The target is glutaredoxin 3 from Pentapetalae, with this sequence: MAASYARLTAAALVLIALAPTFLQSSVSASSVGKFVDETINSHKIVIFSKTYCPYCKRAKGFFKQLNQVPHVVELDERDDGAKIQDVLINIVGRRTVPQVFVNAQHLGGSDDVAASYESGHLHRLLGIKSEGHDDL

The starting binder is a nanobody of 118 residues: QVQLQESGGGLVQAGGSLRLSCAGSGRIDPDQILAWFRQAPGKEREFVSSITTDDEGTVYRDSVKGRFTIARDNAANAVYLQMNSLKPEDTAVYYCAALREDRDVDYWGQGTQVTVSS

This is the structural model for those sequences.
Amino acid sequence: MAASYARLTAAALVLIALAPTFLQSSVSASSVGKFVDETINSHKIVIFSKTYCPYCKRAKGFFKQLNQVPHVVELDERDDGAKIQDVLINIVGRRTVPQVFVNAQHLGGSDDVAASYESGHLHRLLGIKSEGHDDL
Amino acid sequence: QVQLQESGGGLVQAGGSLRLSCAGSGRIDPDQILAWFRQAPGKEREFVSSITTDDEGTVYRDSVKGRFTIARDNAANAVYLQMNSLKPEDTAVYYCAALREDRDVDYWGQGTQVTVSS
């Protein structure tokens, strides 16, 4: 009787010990999602990027032409880069880089930035006038 | 399946030059980016340079800008890294890689040793 009860008591203690592990995992996932949300909402221009990606360089180039300095998150230089891409899937439906946000609105990838630049839409989002009122 | 093979490594004095080559065994997917990475002893592998499949875009690590030039030859199914003004800190094993935007490296080469003596 005592031995059987002690074994059941030990099993209950093992279950209690596992609870903190689940709480830690939940906090870690929430922390990445919170980081992404805070980053998007704290900066006028955010680019989720990888250092080796020429399409990311192209996207940055349009902002450079407009004398704008984006806030860049280089995913390949972060341990949580893949988790950030998983969060981006949930927000914008895509894992690719670059992913560009202006005024907390998803502008898109490199081609979307280029199209917005050519149309004058990017200038309006940034509150920048082109030379001459009619250049839009 | 495409296999990547590096060549052109060796021993060179500081200030010297080397040209690395990387040949693919088959046609490289047009959606892939070709890149060079390097790994010094006891350090993590680091990005060096990349080029798009159609050679319209290039990226360089800041420490190699102006010294290294990446180029590709689609007819030869190859990518090159011209390394000029070499420094002892460029000593590493250099790896060729094929990459995609939405994932990590698809294929690594076996690596080629570059040693720059002072």
């Amino acid at each position: 009787m005592a031995a059987s009860y002690a074994r059941l008591t030990a099993a209950a203690l093992v279950l209690i010990a596992l609870a903190p592990t689940f709480l830690q995992s939940s906090v870690s996932a929430s922390s990445v999602g919170k980081f992404v949300d805070e980053t998007i909402n704290s900066h006028k221009i955010v680019i989720f990027s990888k250092t080796y990606c020429p399409y990311c360089k192209r996207a940055k180039g349009f902002f450079k032409q407009l004398n704008q300095v984006p806030h860049v998150v280089e995913l390949d230089e972060r341990d949580d880069g893949a988790k950030i891409q998983d969060v981006l899937i949930n927000i914008v439906g895509r894992r690719t880089v670059p992913q560009v946000f202006v005024n907390a609105q998803h502008l898109g990838g490199s081609d979307d930035v280029a199209a917005s630049y050519e149309s004058g839409h990017l200038h309006r989002l940034l509150g920048i006038k082109s030379e001459g009122h009619d250049d839009l | 399946q495409v296999q990547l093979q590096e060549s052109g490594g060796g021993l060179v004095q500081a200030g010297g030059s080397l040209r690395l080559s990387c040949a693919g065994s088959g046609r490289i997917d047009p959606d892939q980016i070709l890149a060079w990475f390097r790994q010094a002893p006891g350090k993590e592998r680091e990005f060096v340079s990349s080029i798009t499949t159609d050679d319209e875009g290039t990226v360089y690590r800041d420490s190699v800008k102006g010294r290294f030039t990446i180029a590709r030859d689609n007819a030869a199914n190859a990518v090159y890294l011209q390394m000029n003004s070499l420094k002892p800190e460029d000593t590493a094993v250099y790896y060729c890689a094929a990459l995609r935007e939405d994932r990590d490296v698809d294929y690594w080469g076996q690596g080629t040793q570059v040693t720059v003596s002072s």

The site centres on the target's loop residue Tyr52 and the helical residues Pro54, Tyr55 and Lys57, with Arg95 and Thr96 on a second loop. The nanobody meets it with its three binding loops, CDR1 to CDR3, and the framework residue Phe47. Numbering runs sequentially along each chain and follows no antibody scheme. Every structure here is modelled, so read each effect on binding as a prediction rather than a measurement. Each step alters the best design so far, called the reference, and is compared with it.

The first step changes threonine 58 to phenylalanine in CDR2 and aspartate 102 to histidine in CDR3. Predicted affinity after these substitutions stands below that of the reference. Binder Thr58 makes a backbone hydrogen bond with target Lys57, while binder Asp102 makes one with target Arg95 and rests against both Arg95 and Thr96. The variant cannot be placed reliably on the target, so its contacts are unknown. Removing a negative charge beside an arginine could be costly, but either substitution may be responsible.

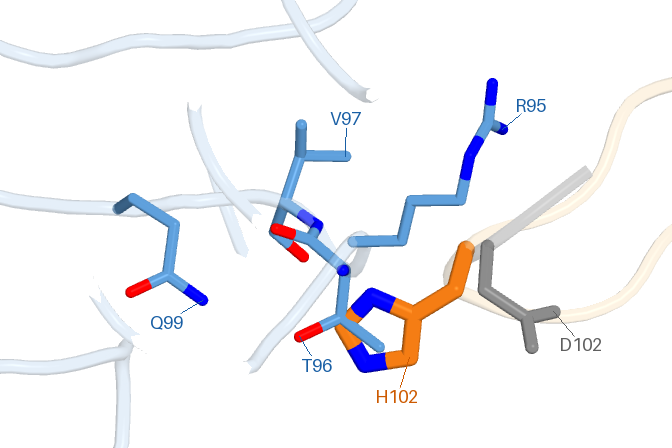
Aspartate 102 to histidine, with the variant laid onto the earlier pose, showing the old side chain in gray, the new one in orange, and target Arg95, Thr96, Val97 and Gln99 in blue. These views use one predicted model apiece and draw its polar contacts as dashes; the text goes by what most predictions agree on, which may be fewer bonds.

The next step examines leucine 99 to glycine in CDR3, and the result is a predicted loss of binding relative to the reference. The leucine lies against target Tyr52, and without it no dependable pose emerges. Glycine has no side chain to cover an aromatic ring, so the likely cost is lost hydrophobic packing.

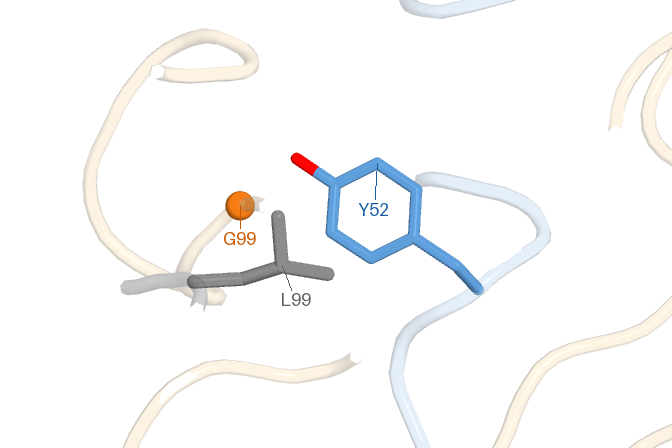
Leucine 99 to glycine, beside target Tyr52.

Serine 50 to isoleucine, in CDR2, is worth a look because it is predicted to impair binding. The serine forms a hydrogen bond with the backbone of target Tyr52. Isoleucine has no hydroxyl to supply that bond and needs more room, although the variant's placement is too uncertain to show which matters.

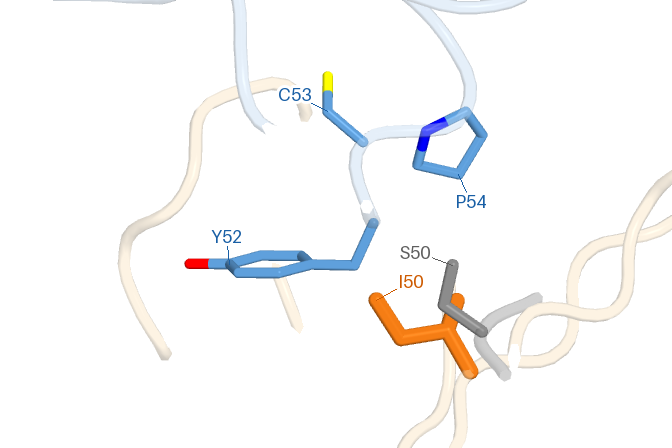
Serine 50 to isoleucine, with target Tyr52, Cys53 and Pro54.

Following valine 59 to alanine in CDR2, computed affinity turns out lower. The valine touches target Tyr52, Pro54 and Lys57, spanning the junction of loop and helix. The alanine variant has no well-defined pose, but a lone methyl group is probably too short to reach the same neighbours.

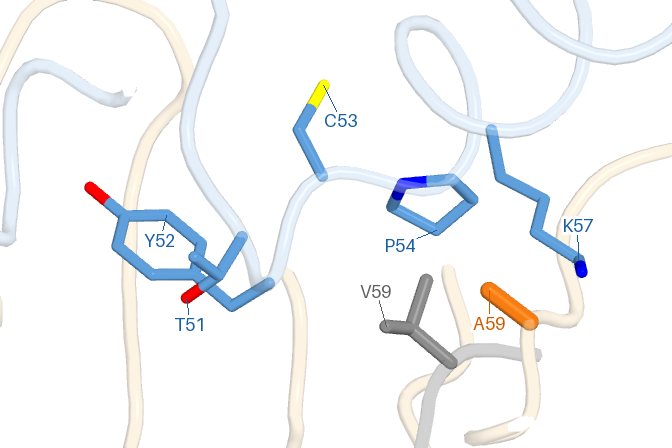
Valine 59 to alanine, near target Tyr52, Pro54 and Lys57.

Glutamate 101 to tyrosine, in CDR3, is predicted to be a setback. The glutamate packs against target Tyr55 and Thr96, whereas the tyrosine variant cannot be positioned with confidence. A rigid aromatic ring may be harder to fit here than a flexible chain.

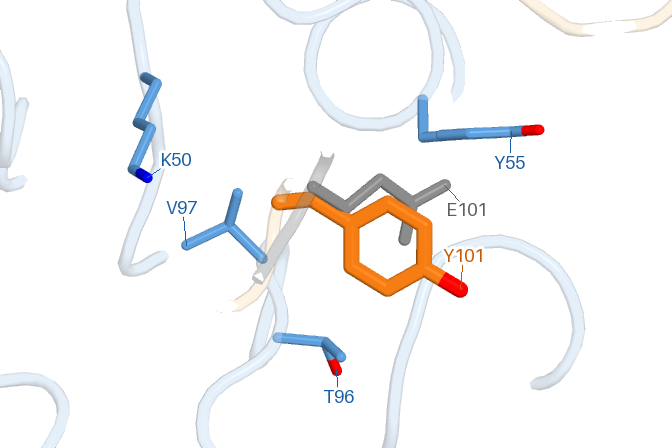
Glutamate 101 to tyrosine, with target Lys50, Tyr55, Thr96 and Val97.

Within the binder, changing serine 50 to glycine decreases the expected affinity. Again the modelled complex is uncertain, and again the hydroxyl that bonds to the backbone of target Tyr52 is gone. Since a larger and a smaller replacement both lose, the hydrogen bond is a more plausible explanation than size alone. The starting design remains the reference.

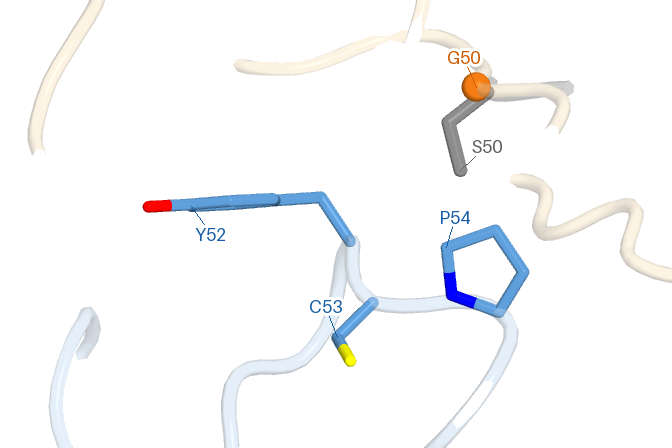
Serine 50 to glycine, with target Tyr52, Cys53 and Pro54.

After arginine 103 to glycine in CDR3, predicted affinity stands far above that of the reference. The arginine only grazes target Lys50 and Tyr52, while the glycine makes a backbone hydrogen bond with Tyr52. Next door, binder Asp102 gains backbone hydrogen bonds with target Lys50 and Gln85 and a salt bridge with target Arg95, though binder Glu101 and Asp102 both stop packing against target Thr96.

Removing a bulky positive side chain near the target's lysine and arginine probably lets the loop settle into a better position. Notice that most of the new contacts belong to a neighbour of the substituted residue. This variant becomes the reference.

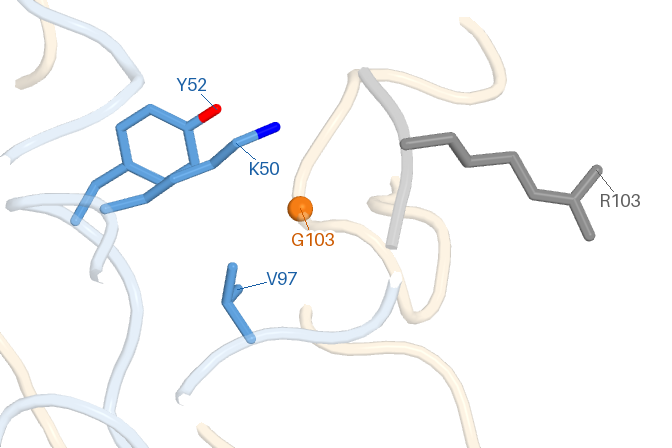
Arginine 103 to glycine, with the old binder laid onto the new pose beside target Lys50, Tyr52 and Val97.

Binding is next examined for proline 30 to serine in CDR1, and the prediction is a loss relative to the reference. Neither residue keeps a steady contact with the target, so contacts do not explain the result. Proline restricts the backbone and may help hold this loop in shape.

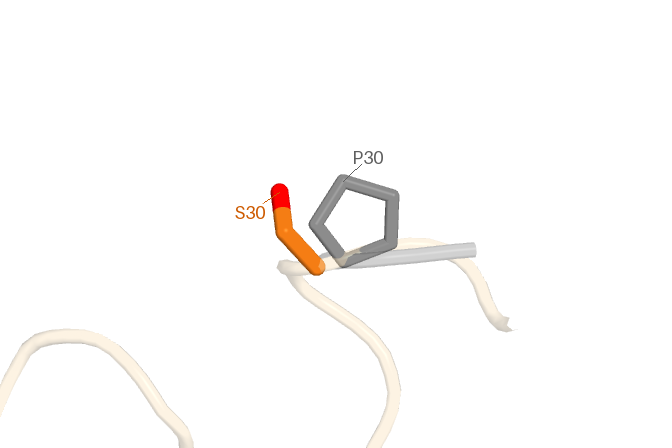
Proline 30 to serine, with no target residue close enough to draw.

Pairing isoleucine 51 to asparagine in CDR2 with leucine 99 to isoleucine in CDR3 deserves a look, because it greatly impairs modelled binding. Binder Ile51 brushes target Pro54, and the asparagine has no lasting contact. At position 99, either side chain packs against target Tyr52. So small a change in contacts hardly accounts for the loss, and one possibility is that a polar residue at 51 disturbs the packing that supports CDR2.

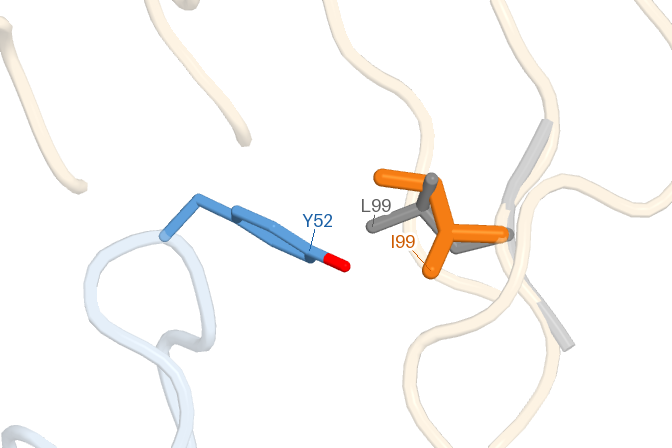
Leucine 99 to isoleucine, one of the paired substitutions, beside target Tyr52.

Following leucine 99 to isoleucine alone, predicted affinity turns out essentially unchanged. Isoleucine preserves the packing against target Tyr52, and binder Glu101 gains a hydrogen bond between its backbone and that of target Val97. Position 99 appears to accept either hydrophobic isomer, which points to asparagine 51 as the main liability in the previous step. The reference keeps its leucine.

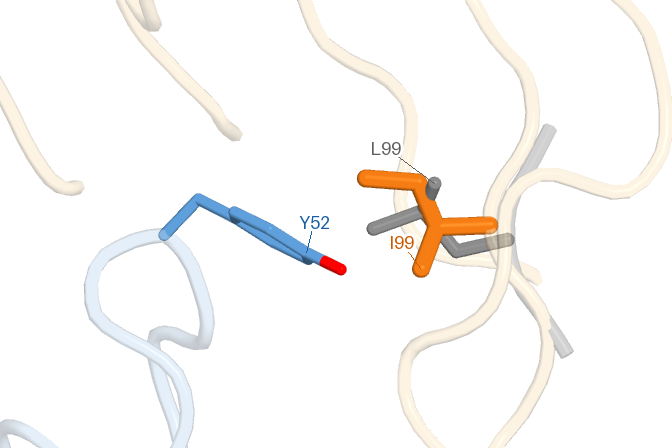
Leucine 99 to isoleucine on its own, beside target Tyr52.

Glycine 57 to valine in CDR2, together with leucine 99 to isoleucine, is likely a setback for binding, going by the prediction. The glycine scarcely reaches target Pro54, while the valine packs against target Pro54 and Lys57. Binder Ile99 still meets target Tyr52, and the backbone bond between binder Glu101 and target Val97 appears again. Because the isoleucine is neutral alone, suspicion falls on the valine, whose branching next to the backbone may strain the loop. Added contact does not guarantee a better design.

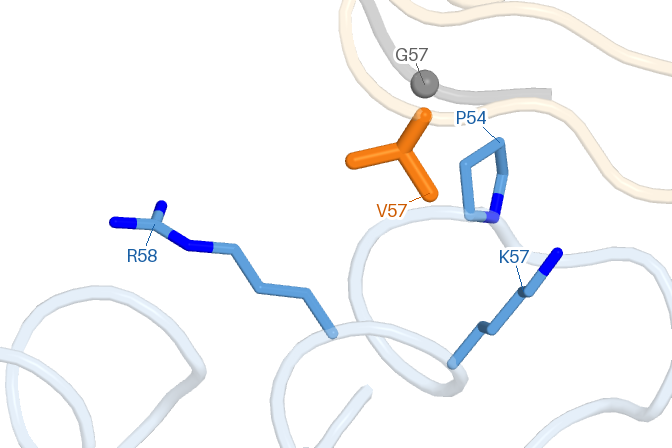
Glycine 57 to valine, with target Pro54, Lys57 and Arg58.

Within the binder's CDR2, changing aspartate 54 to lysine and glycine 57 to leucine increases predicted affinity. Position 54 has no stable target contact before or after. The leucine trades glycine's faint touch on target Pro54 for packing against Tyr55 and Arg58 on the target helix, and binder Glu101 gains its backbone bond with target Val97.

Leucine branches farther from the backbone than valine does, which may let it reach the tyrosine ring and the arginine's hydrocarbon stem without strain. The charge reversal at 54 could also contribute, and the two effects cannot be separated. Both substitutions enter the reference.

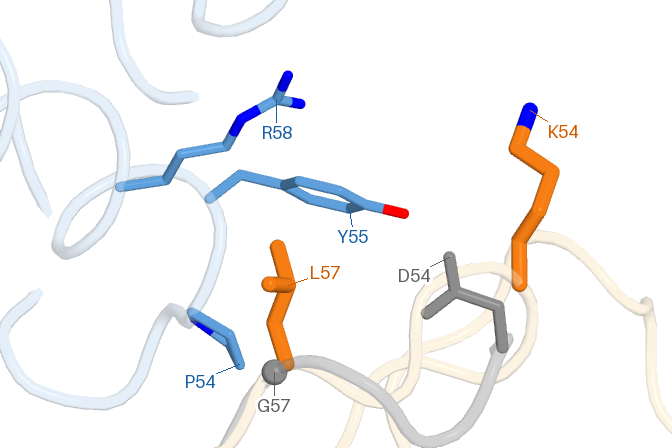
Glycine 57 to leucine and aspartate 54 to lysine, with target Pro54, Tyr55 and Arg58.

After aspartate 55 to arginine in CDR2 and glycine 103 to glutamate in CDR3, computed affinity stands far below that of the reference. The aspartate only skims target Tyr55 and Arg58. The new arginine forms a salt bridge with target Asp111 but also presses against target Arg58, bringing like charges together. Binder Glu103 keeps the backbone bond with target Tyr52 and adds packing against target Lys50, Cys53 and Val97. Nearby, binder Asp102 regains contact with target Thr96, while binder Glu101 loses its bond with target Val97. Repulsion in CDR2 and crowding in CDR3 are both plausible causes, and neither is isolated.

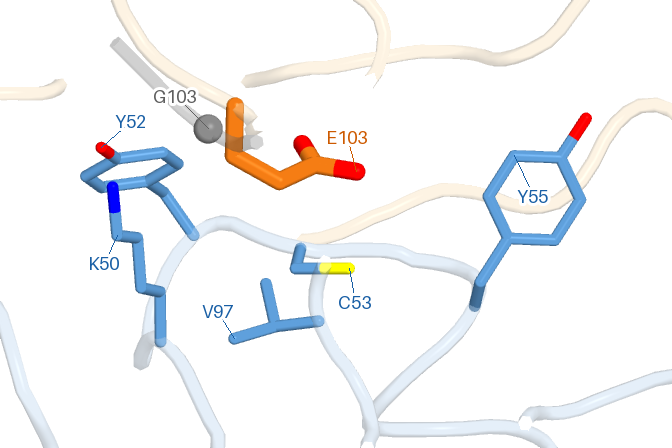
Glycine 103 to glutamate, with target Lys50, Tyr52, Cys53, Tyr55 and Val97.

The variant examined next combines valine 59 to aspartate with glutamate 101 to leucine, and the predicted result is parity with the reference. The aspartate gives up valine's contact with target Tyr52, stays against target Pro54 and Lys57, and forms a salt bridge with that lysine. The leucine retains the backbone bond with target Val97 and adds packing against target Tyr55 and Thr96. Target Tyr55 also gains a hydrogen bond with binder Asp55 and loses contact with binder Ile33. Gains and losses may cancel, or both substitutions may be neutral, and neither is kept.

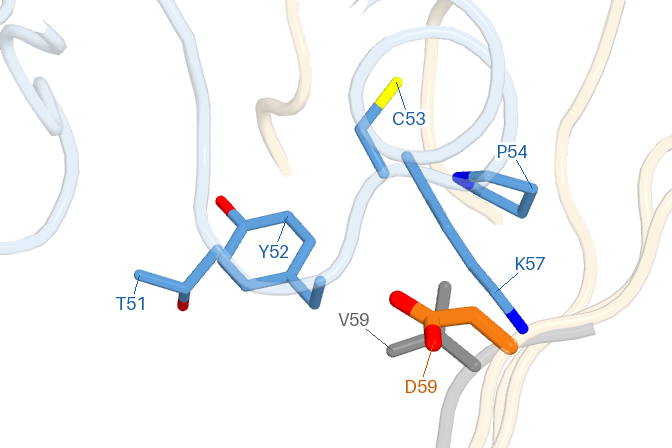
Valine 59 to aspartate, near target Tyr52, Pro54 and Lys57.

Glycine 103 to arginine, which restores the starting residue, merits a look because it weakens predicted binding. The position's backbone hydrogen bond switches from target Tyr52 to target Lys50. Binder Glu101 picks up packing against target Tyr55, and binder Asp102 a backbone bond with target Arg95. Farther away, binder Ile33 shifts from target Tyr55 to Cys53, binder Ser50 loses its packing against target Pro54, and binder Leu57 leaves target Arg58. A long side chain at 103 seems to shift the whole interface, so the glycine stays.

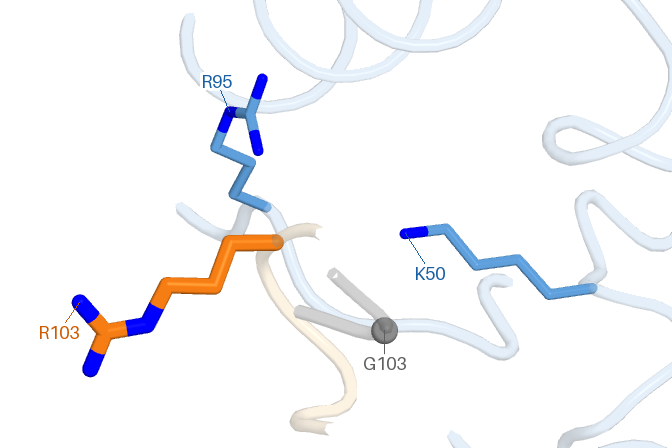
Glycine 103 to arginine, with the old binder laid onto the new pose beside target Lys50 and Arg95.

Aspartate 29 to proline, in CDR1, is expected to be a wash. Neither side chain engages the target consistently, and the loop apparently tolerates both the lost charge and the stiffer backbone. The reference is unchanged.

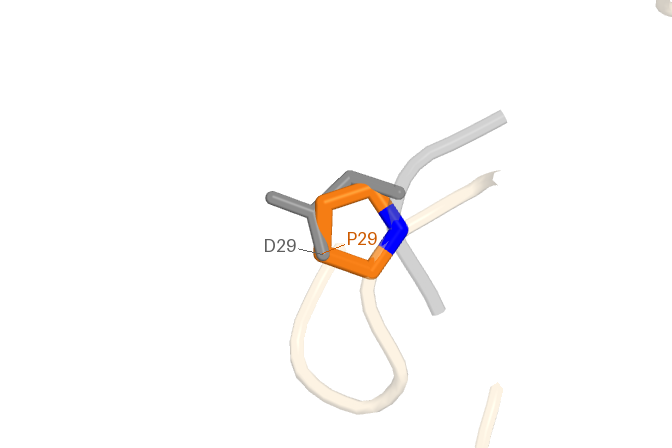
Aspartate 29 to proline, with no target residue near enough to show.

Within the binder's CDR2, changing threonine 52 to tyrosine sharply decreases modelled affinity. Both residues pack against target Pro54 and Tyr55, and the new tyrosine even adds a hydrogen bond to the latter. However, binder Leu57 loses its own contact with target Tyr55. The large ring probably crowds a space that the compact threonine shares with the leucine, and the substitution is dropped.

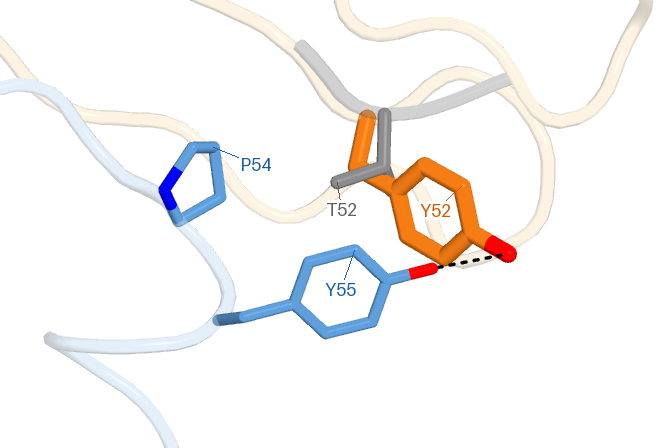
Threonine 52 to tyrosine, with target Pro54 and Tyr55.

After threonine 53 to tryptophan, also in CDR2, predicted affinity stands above that of the reference. Neither residue makes a persistent contact with the target, so the contacts leave this gain unexplained. An indirect effect on the loop's shape is possible. The tryptophan is carried forward.

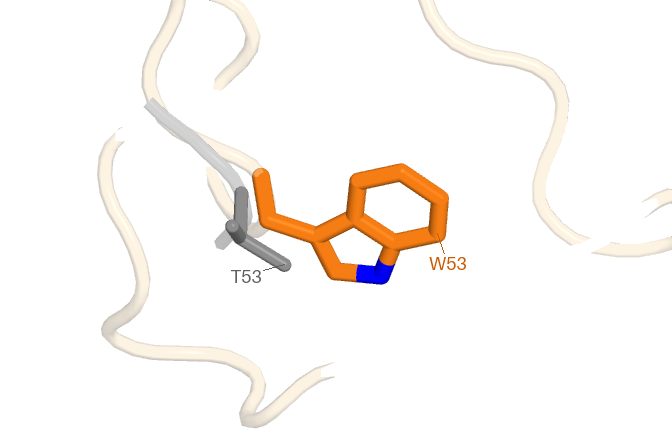
Threonine 53 to tryptophan, with no target residue close enough to draw.

The best design overall combines threonine 53 to tryptophan, aspartate 54 to lysine, glycine 57 to leucine and arginine 103 to glycine. It is predicted to bind far better than the starting nanobody, and its interface is modelled with confidence.

Its sequence is: QVQLQESGGGLVQAGGSLRLSCAGSGRIDPDQILAWFRQAPGKEREFVSSITWKDELTVYRDSVKGRFTIARDNAANAVYLQMNSLKPEDTAVYYCAALREDGDVDYWGQGTQVTVSS

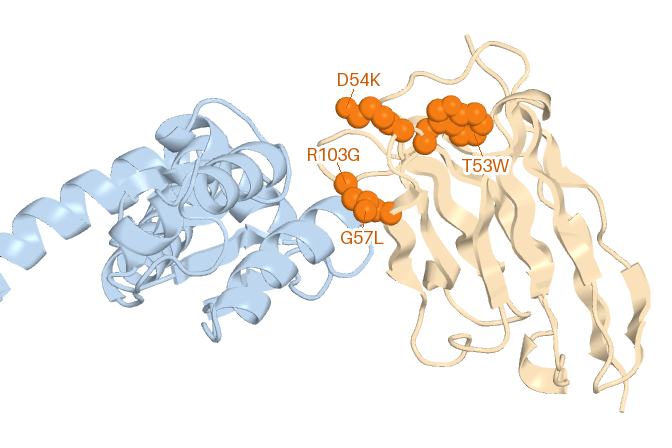
The whole final complex, with the target in pale blue, the binder in pale orange and the side chains that differ from the start as orange spheres.

Against this target, the predictions favor close, mostly hydrophobic packing around target Tyr52, Pro54 and Tyr55. Binder Phe47, Val59 and Leu99 surround target Tyr52, and isoleucine serves about as well at 99. Binder Ile33 and a compact Thr52 cover target Pro54 and Tyr55, while binder Ser50 supplies a small hydroxyl for the target backbone and binder Thr58 makes a backbone bond with target Lys57. Leucine at binder position 57 extends the packing to target Arg58, although its benefit is seen only together with lysine 54. Away from the contacts, the predictions prefer proline at binder position 30 and tryptophan at 53.

In CDR3, they favor glycine at 103 between two acidic residues. Binder Asp102 forms a salt bridge with target Arg95 and backbone bonds with target Lys50 and Gln85, while binder Asp104 pairs with both Lys50 and Arg95. The backbone of binder position 101 bonds with target Val97.

The binder changes they disfavor are removing the hydroxyl at 50, trimming 59 to alanine or 99 to glycine, placing tyrosine at 52 or 101, and returning arginine to 103. Paired substitutions also cast doubt on asparagine at 51, valine at 57, phenylalanine at 58 with histidine at 102, and arginine at 55 with glutamate at 103. Several variants add contacts and still fare worse, so judge each new side chain by what it does to its neighbours as well as by what it touches.